Scientist: An exposed tryptophan stands out on a helix of our target, a thrombopoietin from the fish group Percomorphaceae.

The target sequence is MALSRLLLLCMVASEVWDAETKPIDFVCNRAARRAMNVVAELESALSECSGLMTLSSPIQLPCPELHIASWESKSHQEQRGDIVASLKLLIEGVKVLKVLNLPTCGSSLLQRLEHNISNYMLIVTHLQLSGPVVSPSLSCVPRFTNSASTFLLKYNQLLIGKLERFMINLEDRCTAQ

The starting minibinder, our first template, is MTEFEKAFRELAKYFLEKGNYFGFIFLFALWSALLDNGYDSPELEKIYDEAYEEFLKRLEESQ

Folding the sequences together gives this model.
Amino acid sequence: MALSRLLLLCMVASEVWDAETKPIDFVCNRAARRAMNVVAELESALSECSGLMTLSSPIQLPCPELHIASWESKSHQEQRGDIVASLKLLIEGVKVLKVLNLPTCGSSLLQRLEHNISNYMLIVTHLQLSGPVVSPSLSCVPRFTNSASTFLLKYNQLLIGKLERFMINLEDRCTAQ
Amino acid sequence: MTEFEKAFRELAKYFLEKGNYFGFIFLFALWSALLDNGYDSPELEKIYDEAYEEFLKRLEESQ
Repeated sequence: MALSRLLLLCMVASEVWDAETKPIDFVCNRAARRAMNVVAELESALSECSGLMTLSSPIQLPCPELHIASWESKSHQEQRGDIVASLKLLIEGVKVLKVLNLPTCGSSLLQRLEHNISNYMLIVTHLQLSGPVVSPSLSCVPRFTNSASTFLLKYNQLLIGKLERFMINLEDRCTAQ
Repeated sequence: MTEFEKAFRELAKYFLEKGNYFGFIFLFALWSALLDNGYDSPELEKIYDEAYEEFLKRLEESQ
């Protein structure tokens, strides 16, 4: 499990000594994108943290479902708006979870999860995109869950669906260097 | 604070001064891998949190 993650870290490490990087450089580096997706590790940590499995307060879920024809008809600014709205919901959900009375394993997991979501938010919000800016808005009526595993499932669906498609569509802006 | 934690702090400062997005991704991935292998250091978390917040401030001020 950790061995493949170490290999990804080594690949990313060879590139971090450059003094200046831009958000587009993350988009153009598939090894970095794979290294940042730690949901499998978070799911493993959740399975070993029984006090977090069922939540005493419901939290809102994002709208991760990808409908290709509808998605491809959106501008990059519209796609970013949808993704940012979903990431904001996820961050607020983690903040709600952190207020609950949690075991130590839950506190560590939630801190790692919050940073993971925030790193994606940082990249997406600072990408330079052409065309009119679109305010973040959700593409669905949010549903609720009392399940931390459902929360992680929906988070991963967003990462591997809308977010990954969005980044792949921007790869044509990557220069061969 | 351990020597490793001191080194982590100096690396975070270096990436912060350079505005290095990949550097912060590397620090997160490293911290996450350490947690997954049982090295739970509140000091590393604090170092990362403080550097990340300062990084965000500098990005917003440069806009």

How do they meet?

Colleague: The binder's first helix lies against that tryptophan, target Trp17. Its second helix spans the site from target Val16 to Arg112, and its third follows target Gln111 through Leu122. All structures and outcomes here are computed, with no measurements behind them.

Scientist: Each trial mutates the binder, and the best design so far serves as the template. Do Gly19Asp, Phe22Leu and Gly23His disrupt association?

Colleague: No, predicted association is about the same, so the template stays. In the second helix, Leu22 keeps target Val16, Thr21, Asp25 and Phe26 but loses Glu15 and Asn29. His23 hydrogen-bonds to the target's Val16 backbone, while loop residue Asp19 finds no lasting partner. Gains and losses may cancel.

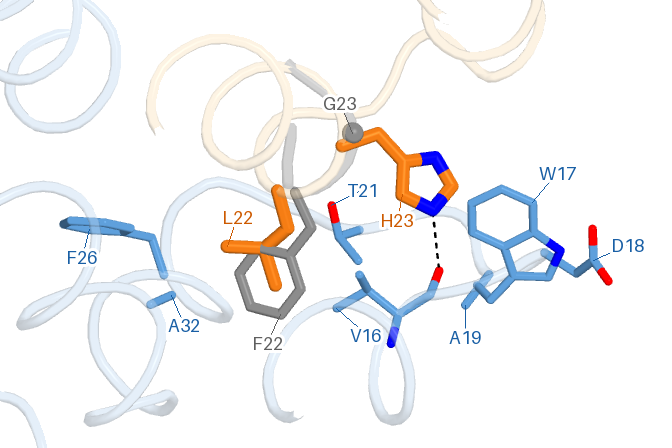
Phe22Leu and Gly23His near target Val16, Trp17 and Thr21, with old side chains gray, new ones orange and target residues blue. These views use one predicted model apiece and draw its polar contacts as dashes; only those that persist from model to model count as bonds in the text.

Scientist: How would you classify Gly19Glu, Phe22Arg and Asp36Gln?

Colleague: Strongly affinity-reducing in the prediction, with no reliable pose to inspect. Arg22 may put a charge where the ring met greasy target Val16 and Phe26, though the other mutations could contribute.

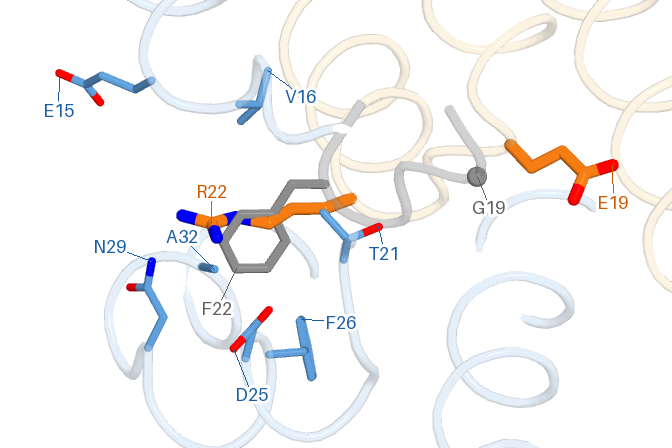
Phe22Arg and Gly19Glu near target Val16, Thr21 and Phe26.

Scientist: How would Ser32Asn and Leu35Ile change the interaction?

Colleague: They likely wouldn't, by the prediction, so neither is kept. Both second-helix positions face target Arg112. Asn32 hydrogen-bonds to it as serine did, though the backbone bond goes, and Ile35 replaces leucine's contact.

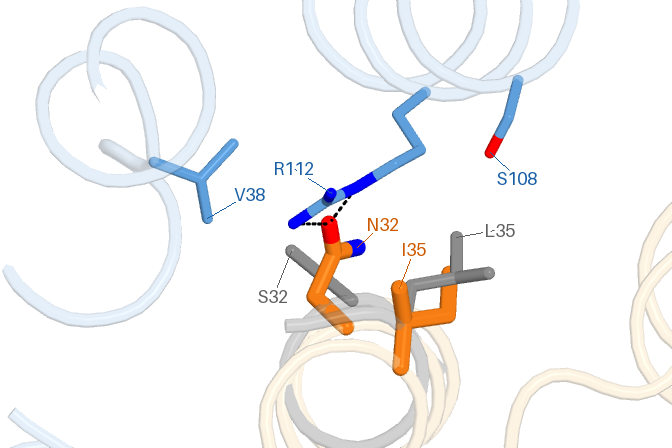
Ser32Asn and Leu35Ile beside target Arg112.

Scientist: Is binding worse or better with Tyr21Asn and Phe22Ile?

Colleague: Worse, as modelled, and the placement is uncertain. Binder Tyr21 reached target Lys22, Pro23, Leu122 and Ile123. A small polar asparagine probably covers that largely nonpolar patch poorly, but its effect can't be separated from Ile22's.

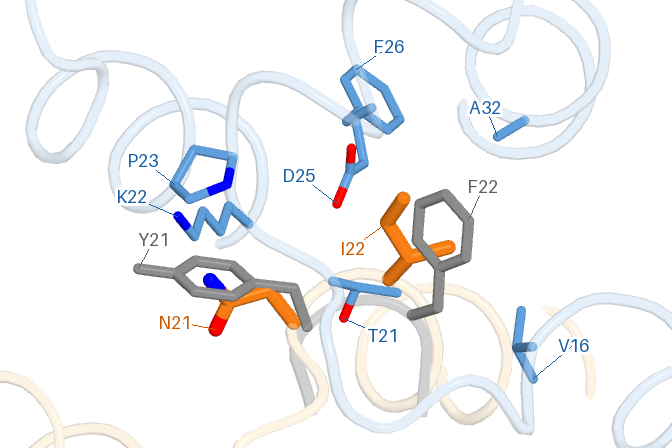
Phe22Ile and Tyr21Asn near target Thr21, Pro23 and Phe26.

Scientist: Can the Asn20Tyr, Ile25Leu and Asp36Gln variant out-bind the template?

Colleague: No, it is predicted to fall short, and no trustworthy complex emerges. Binder Asn20 hydrogen-bonded to target Val16, Asp18 and Thr21, which bulky tyrosine may be unable to copy. Leu25 also reshapes a side chain that rested against target Phe26 and Met36.

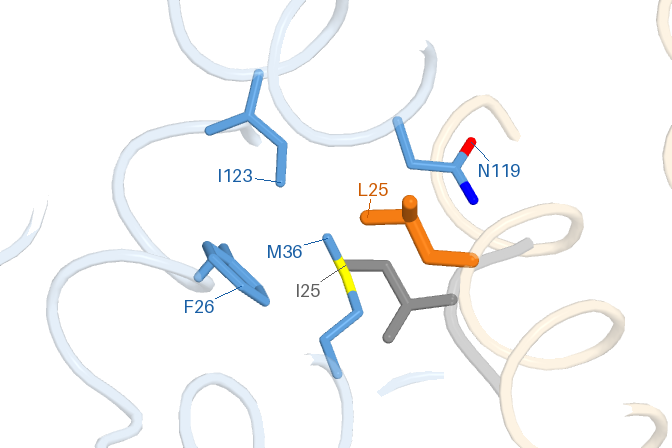
Ile25Leu near target Phe26, Met36 and Ile123.

Scientist: Do Phe22His, Glu45Lys and Tyr52Phe disrupt association?

Colleague: Yes, predicted association is weaker, with the pose in doubt. His22 makes a hydrophobic contact more polar, Lys45 reverses a charge beside target Gln111, and Phe52 lacks the hydroxyl for bonding to target Ser118's backbone. Any could matter.

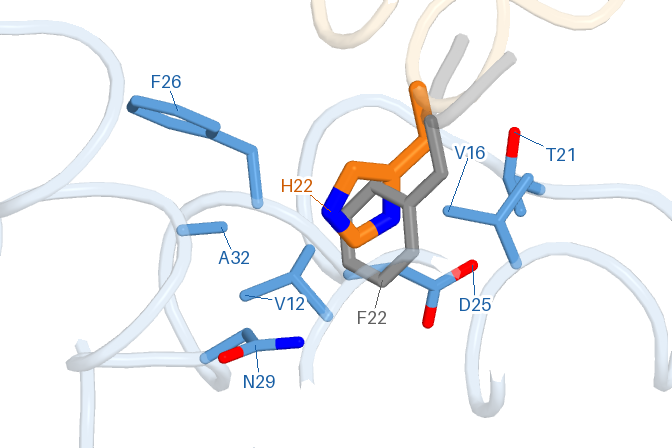
Phe22His near target Val16, Thr21 and Phe26.

Scientist: Where do you class Phe4Ile with Phe22Val?

Colleague: As strongly affinity-enhancing in the model, so this becomes the template. Val22 keeps target Val16, Thr21, Asp25 and Phe26, and binder Tyr14 now engages target Trp17 and Asp18. Compact valine may let the binder settle better. Yet Leu22 had the same partners without a gain, and position 4, though never in steady contact, could act through the fold.

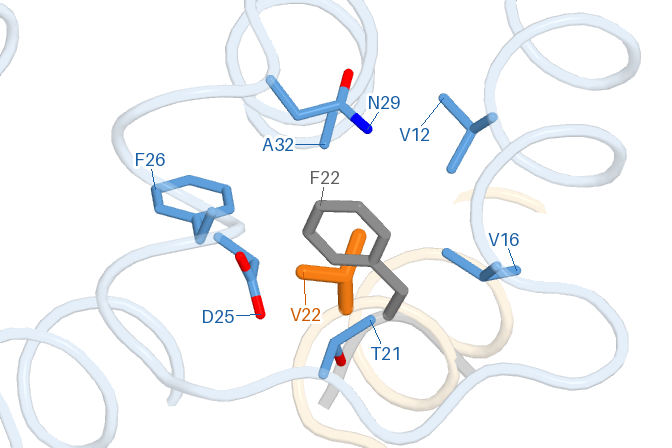
Phe22Val near target Val16, Thr21, Asp25 and Phe26.

Scientist: What would Leu30Lys, Tyr48Ser and Tyr52Leu do to the interaction?

Colleague: They are expected to weaken it greatly, and no dependable pose remains. Both third-helix tyrosines lay against target His115, hydrogen-bonding to Asn119 and Ser118 respectively. Shorter replacements probably lose that reach, while Lys30 brings a charge near target Leu9.

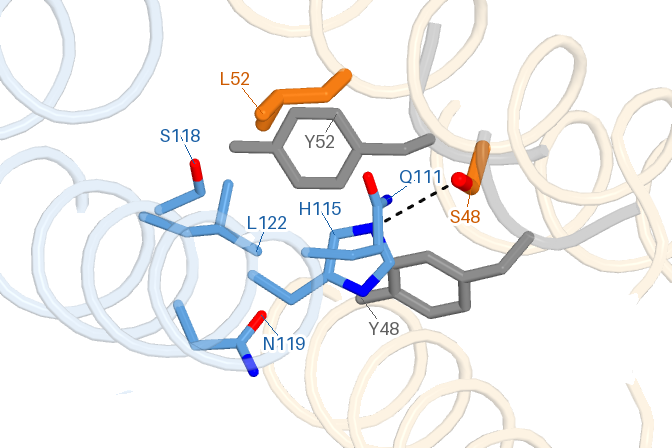
Tyr52Leu and Tyr48Ser near target His115, Ser118 and Asn119.

Scientist: Is binding worse or better with Val22Ala, Phe24Ile and Leu56Gln?

Colleague: Much worse, by the prediction. Ala22 keeps target Val16 and Thr21 but loses Asp25 and Phe26, suggesting it is too small. Gln56 gives up a faint contact with target Leu122. Position 24 has no steady partner either way, but could affect the fold.

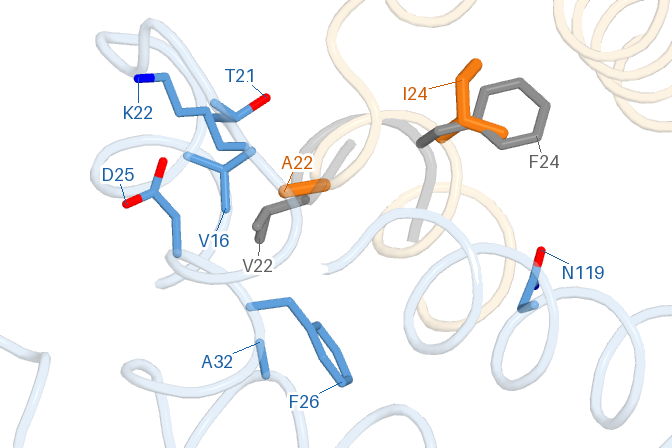
Val22Ala and Phe24Ile near target Val16, Thr21 and Phe26.

Scientist: Can Tyr14Arg, Gly19Asp and Ser32Glu beat the template?

Colleague: No, predicted binding falls far short, and the binder can't be placed reliably. Arg14 removes the ring against target Trp17. Glu32 might seem a natural partner for target Arg112, where serine hydrogen-bonded, but complementary charge doesn't rescue this combination.

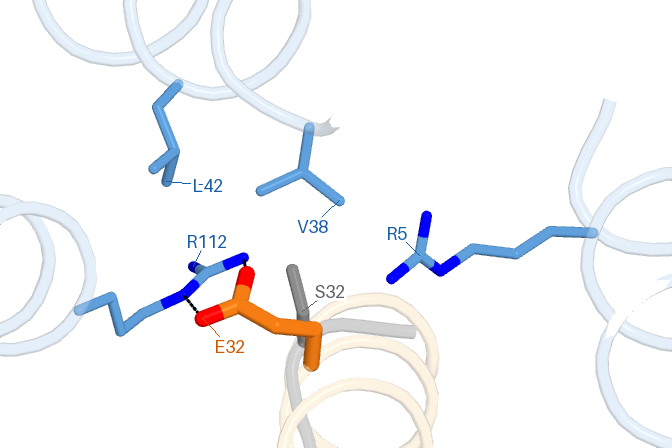
Ser32Glu near target Arg5, Val38 and Arg112.

Scientist: Do Tyr21Ile, Ala29Ile and Leu56Ile disrupt association?

Colleague: No, predicted association is promoted, and all three enter the template. Ile21 lets go of target Thr21, Lys22 and Pro23 but retains Leu122, Ile123 and His126. Ile29 extends alanine's contact with target Ala35 to Ala32 and Met36, and Ile56 sits more firmly against target Leu122. Together they probably fill the hydrophobic surface better.

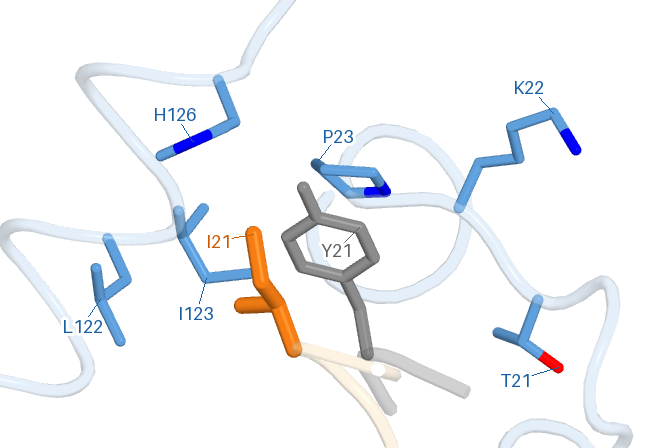
Tyr21Ile near target Leu122, Ile123 and His126.

Scientist: How would you classify Tyr39Gln with Tyr52Gln?

Colleague: Strongly affinity-reducing, as computed. Gln52 trades the ring's contact with target His115 and Ser118 for hydrogen bonds to His115 and Asn119, and several second-helix contacts disappear. Loop position 39 has no stable target partner before or after, so the contacts can't say which mutation is responsible.

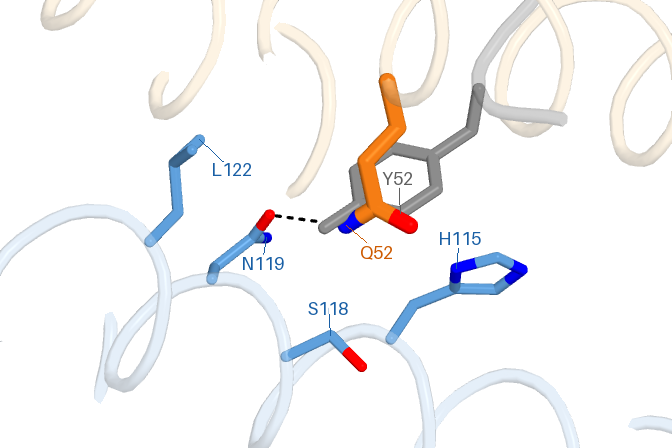
Tyr52Gln near target His115, Ser118 and Asn119.

Scientist: How would Tyr14Trp, Phe24Leu and Glu45Thr change the interaction?

Colleague: Hardly at all, the model suggests, so the template stands. Trp14 meets target Trp17 more fully than tyrosine did, and Leu24 grazes target Asn119 and Leu122. Thr45 loses glutamate's contact with target Ser108, perhaps offsetting those gains.

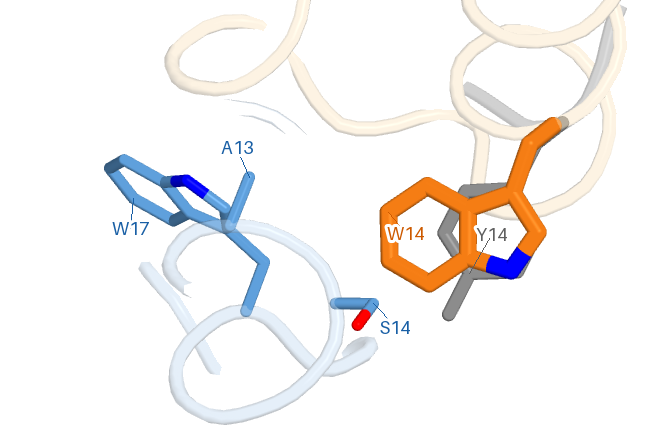
Tyr14Trp beside target Trp17, with the old binder laid onto the new pose.

Scientist: Is binding worse or better with Phe26Ala and Tyr48Leu?

Colleague: Far worse in the prediction, with no credible pose. The binder's Phe26 covered target Ala13 and Val16, where alanine probably leaves a gap. Leu48 also removes the ring against target His115 and the hydroxyl that bonded to Asn119.

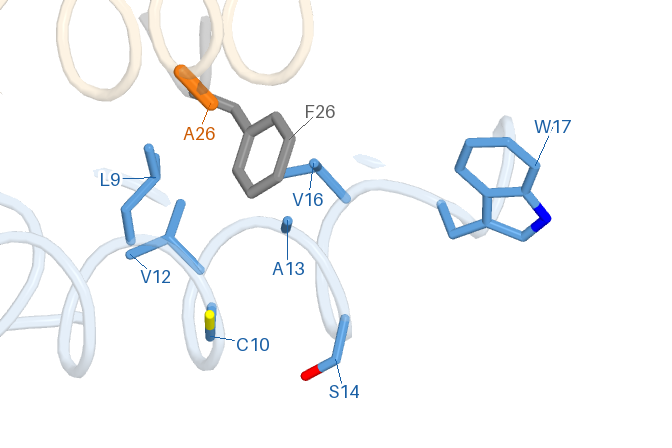
Phe26Ala near target Leu9, Ala13 and Val16.

Scientist: Can Leu16Val, Phe28Tyr and Ser32Gln out-bind the template?

Colleague: Yes, they are predicted to, and they form the new template. Tyr28 keeps target Met36, His115 and Asn116, loses Val38, and adds a hydrogen bond to Arg112's backbone. Where Ser32 had only brushed target Val38 and Arg112, longer Gln32 rests against the first and hydrogen-bonds to the second. These bonds plausibly help, while binder position 16 stays off the interface.

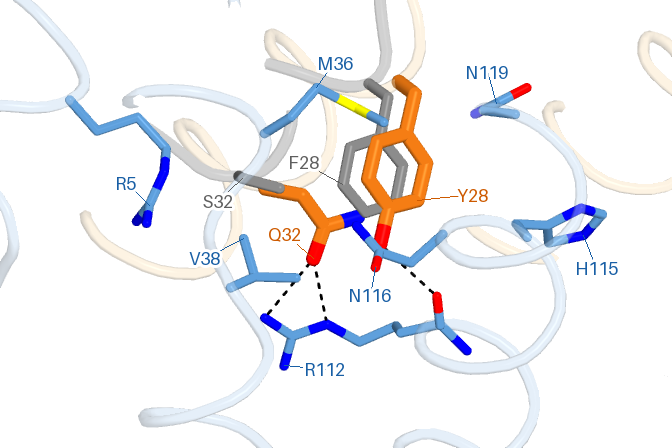
Phe28Tyr and Ser32Gln near target Met36, Val38, Arg112 and His115.

Scientist: Do Tyr28Lys and Gly38Gln disrupt association?

Colleague: Yes, severely in the model, leaving the pose unresolved. Lysine replaces the ring lying among target Met36, His115 and Asn116 with a positive charge near Arg112, probably a poor fit. Binder Gly38 had no steady contact, but replacing it could strain its loop.

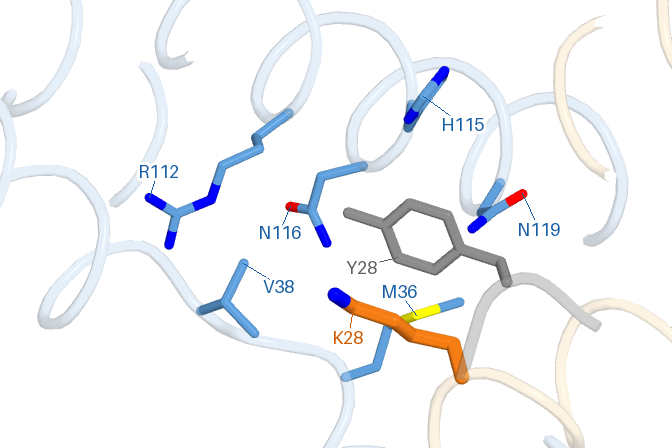
Tyr28Lys near target Met36, Arg112 and His115.

Scientist: How do Ile25Val, Asp49Thr and Tyr52Gln classify?

Colleague: Neutral for predicted affinity, so the template stays. Val25 keeps isoleucine's partners, target Phe26, Met36, Asn119 and Ile123. Thr49 retains a hydrogen bond to target His115 but loses Gln111, and Gln52 again bonds to target His115 and Asn119. Glutamine can thus be tolerated at 52, so its earlier loss may reflect Tyr39Gln or the different template.

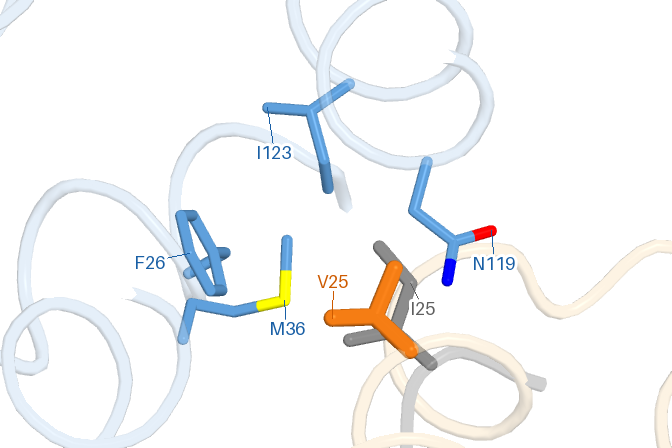
Ile25Val near target Phe26, Met36, Asn119 and Ile123.

Scientist: Which design is best overall?

Colleague: The one carrying Phe4Ile, Leu16Val, Tyr21Ile, Phe22Val, Phe28Tyr, Ala29Ile, Ser32Gln and Leu56Ile. It is predicted to bind far better than the start, with a confidently modelled interface.

Its sequence is MTEIEKAFRELAKYFVEKGNIVGFIFLYILWQALLDNGYDSPELEKIYDEAYEEFIKRLEESQ

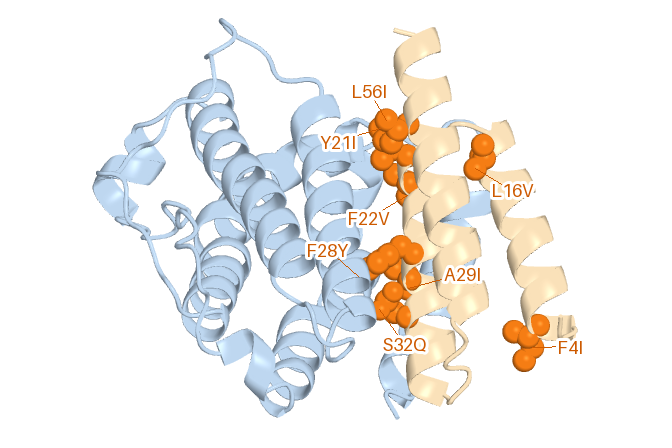
The whole final complex, with the target pale blue, the binder pale orange and side chains that differ from the start as orange spheres.

Scientist: What does this target want from a binder?

Colleague: The predictions favor a hydrophobic second helix. That means compact, branched side chains at binder positions 21, 22, 25 and 29, against target Leu122, Ile123, Phe26 and Met36, and phenylalanine at 26 over target Leu9, Ala13 and Val16. Around target Arg112, His115 and Asn119, they favor side chains that both cover surface and hydrogen-bond: binder Tyr28, Gln32 and Tyr48, with a bonding group at 49. An aromatic at 14 suits target Trp17, and isoleucine at 56 suits target Leu122.

Because mutations came in groups, these preferences are inferences. The predictions argue against charge at binder positions 22, 28 or 30, polar replacements at 21 or 22, alanine at 22 or 26, and removing the ring at 48.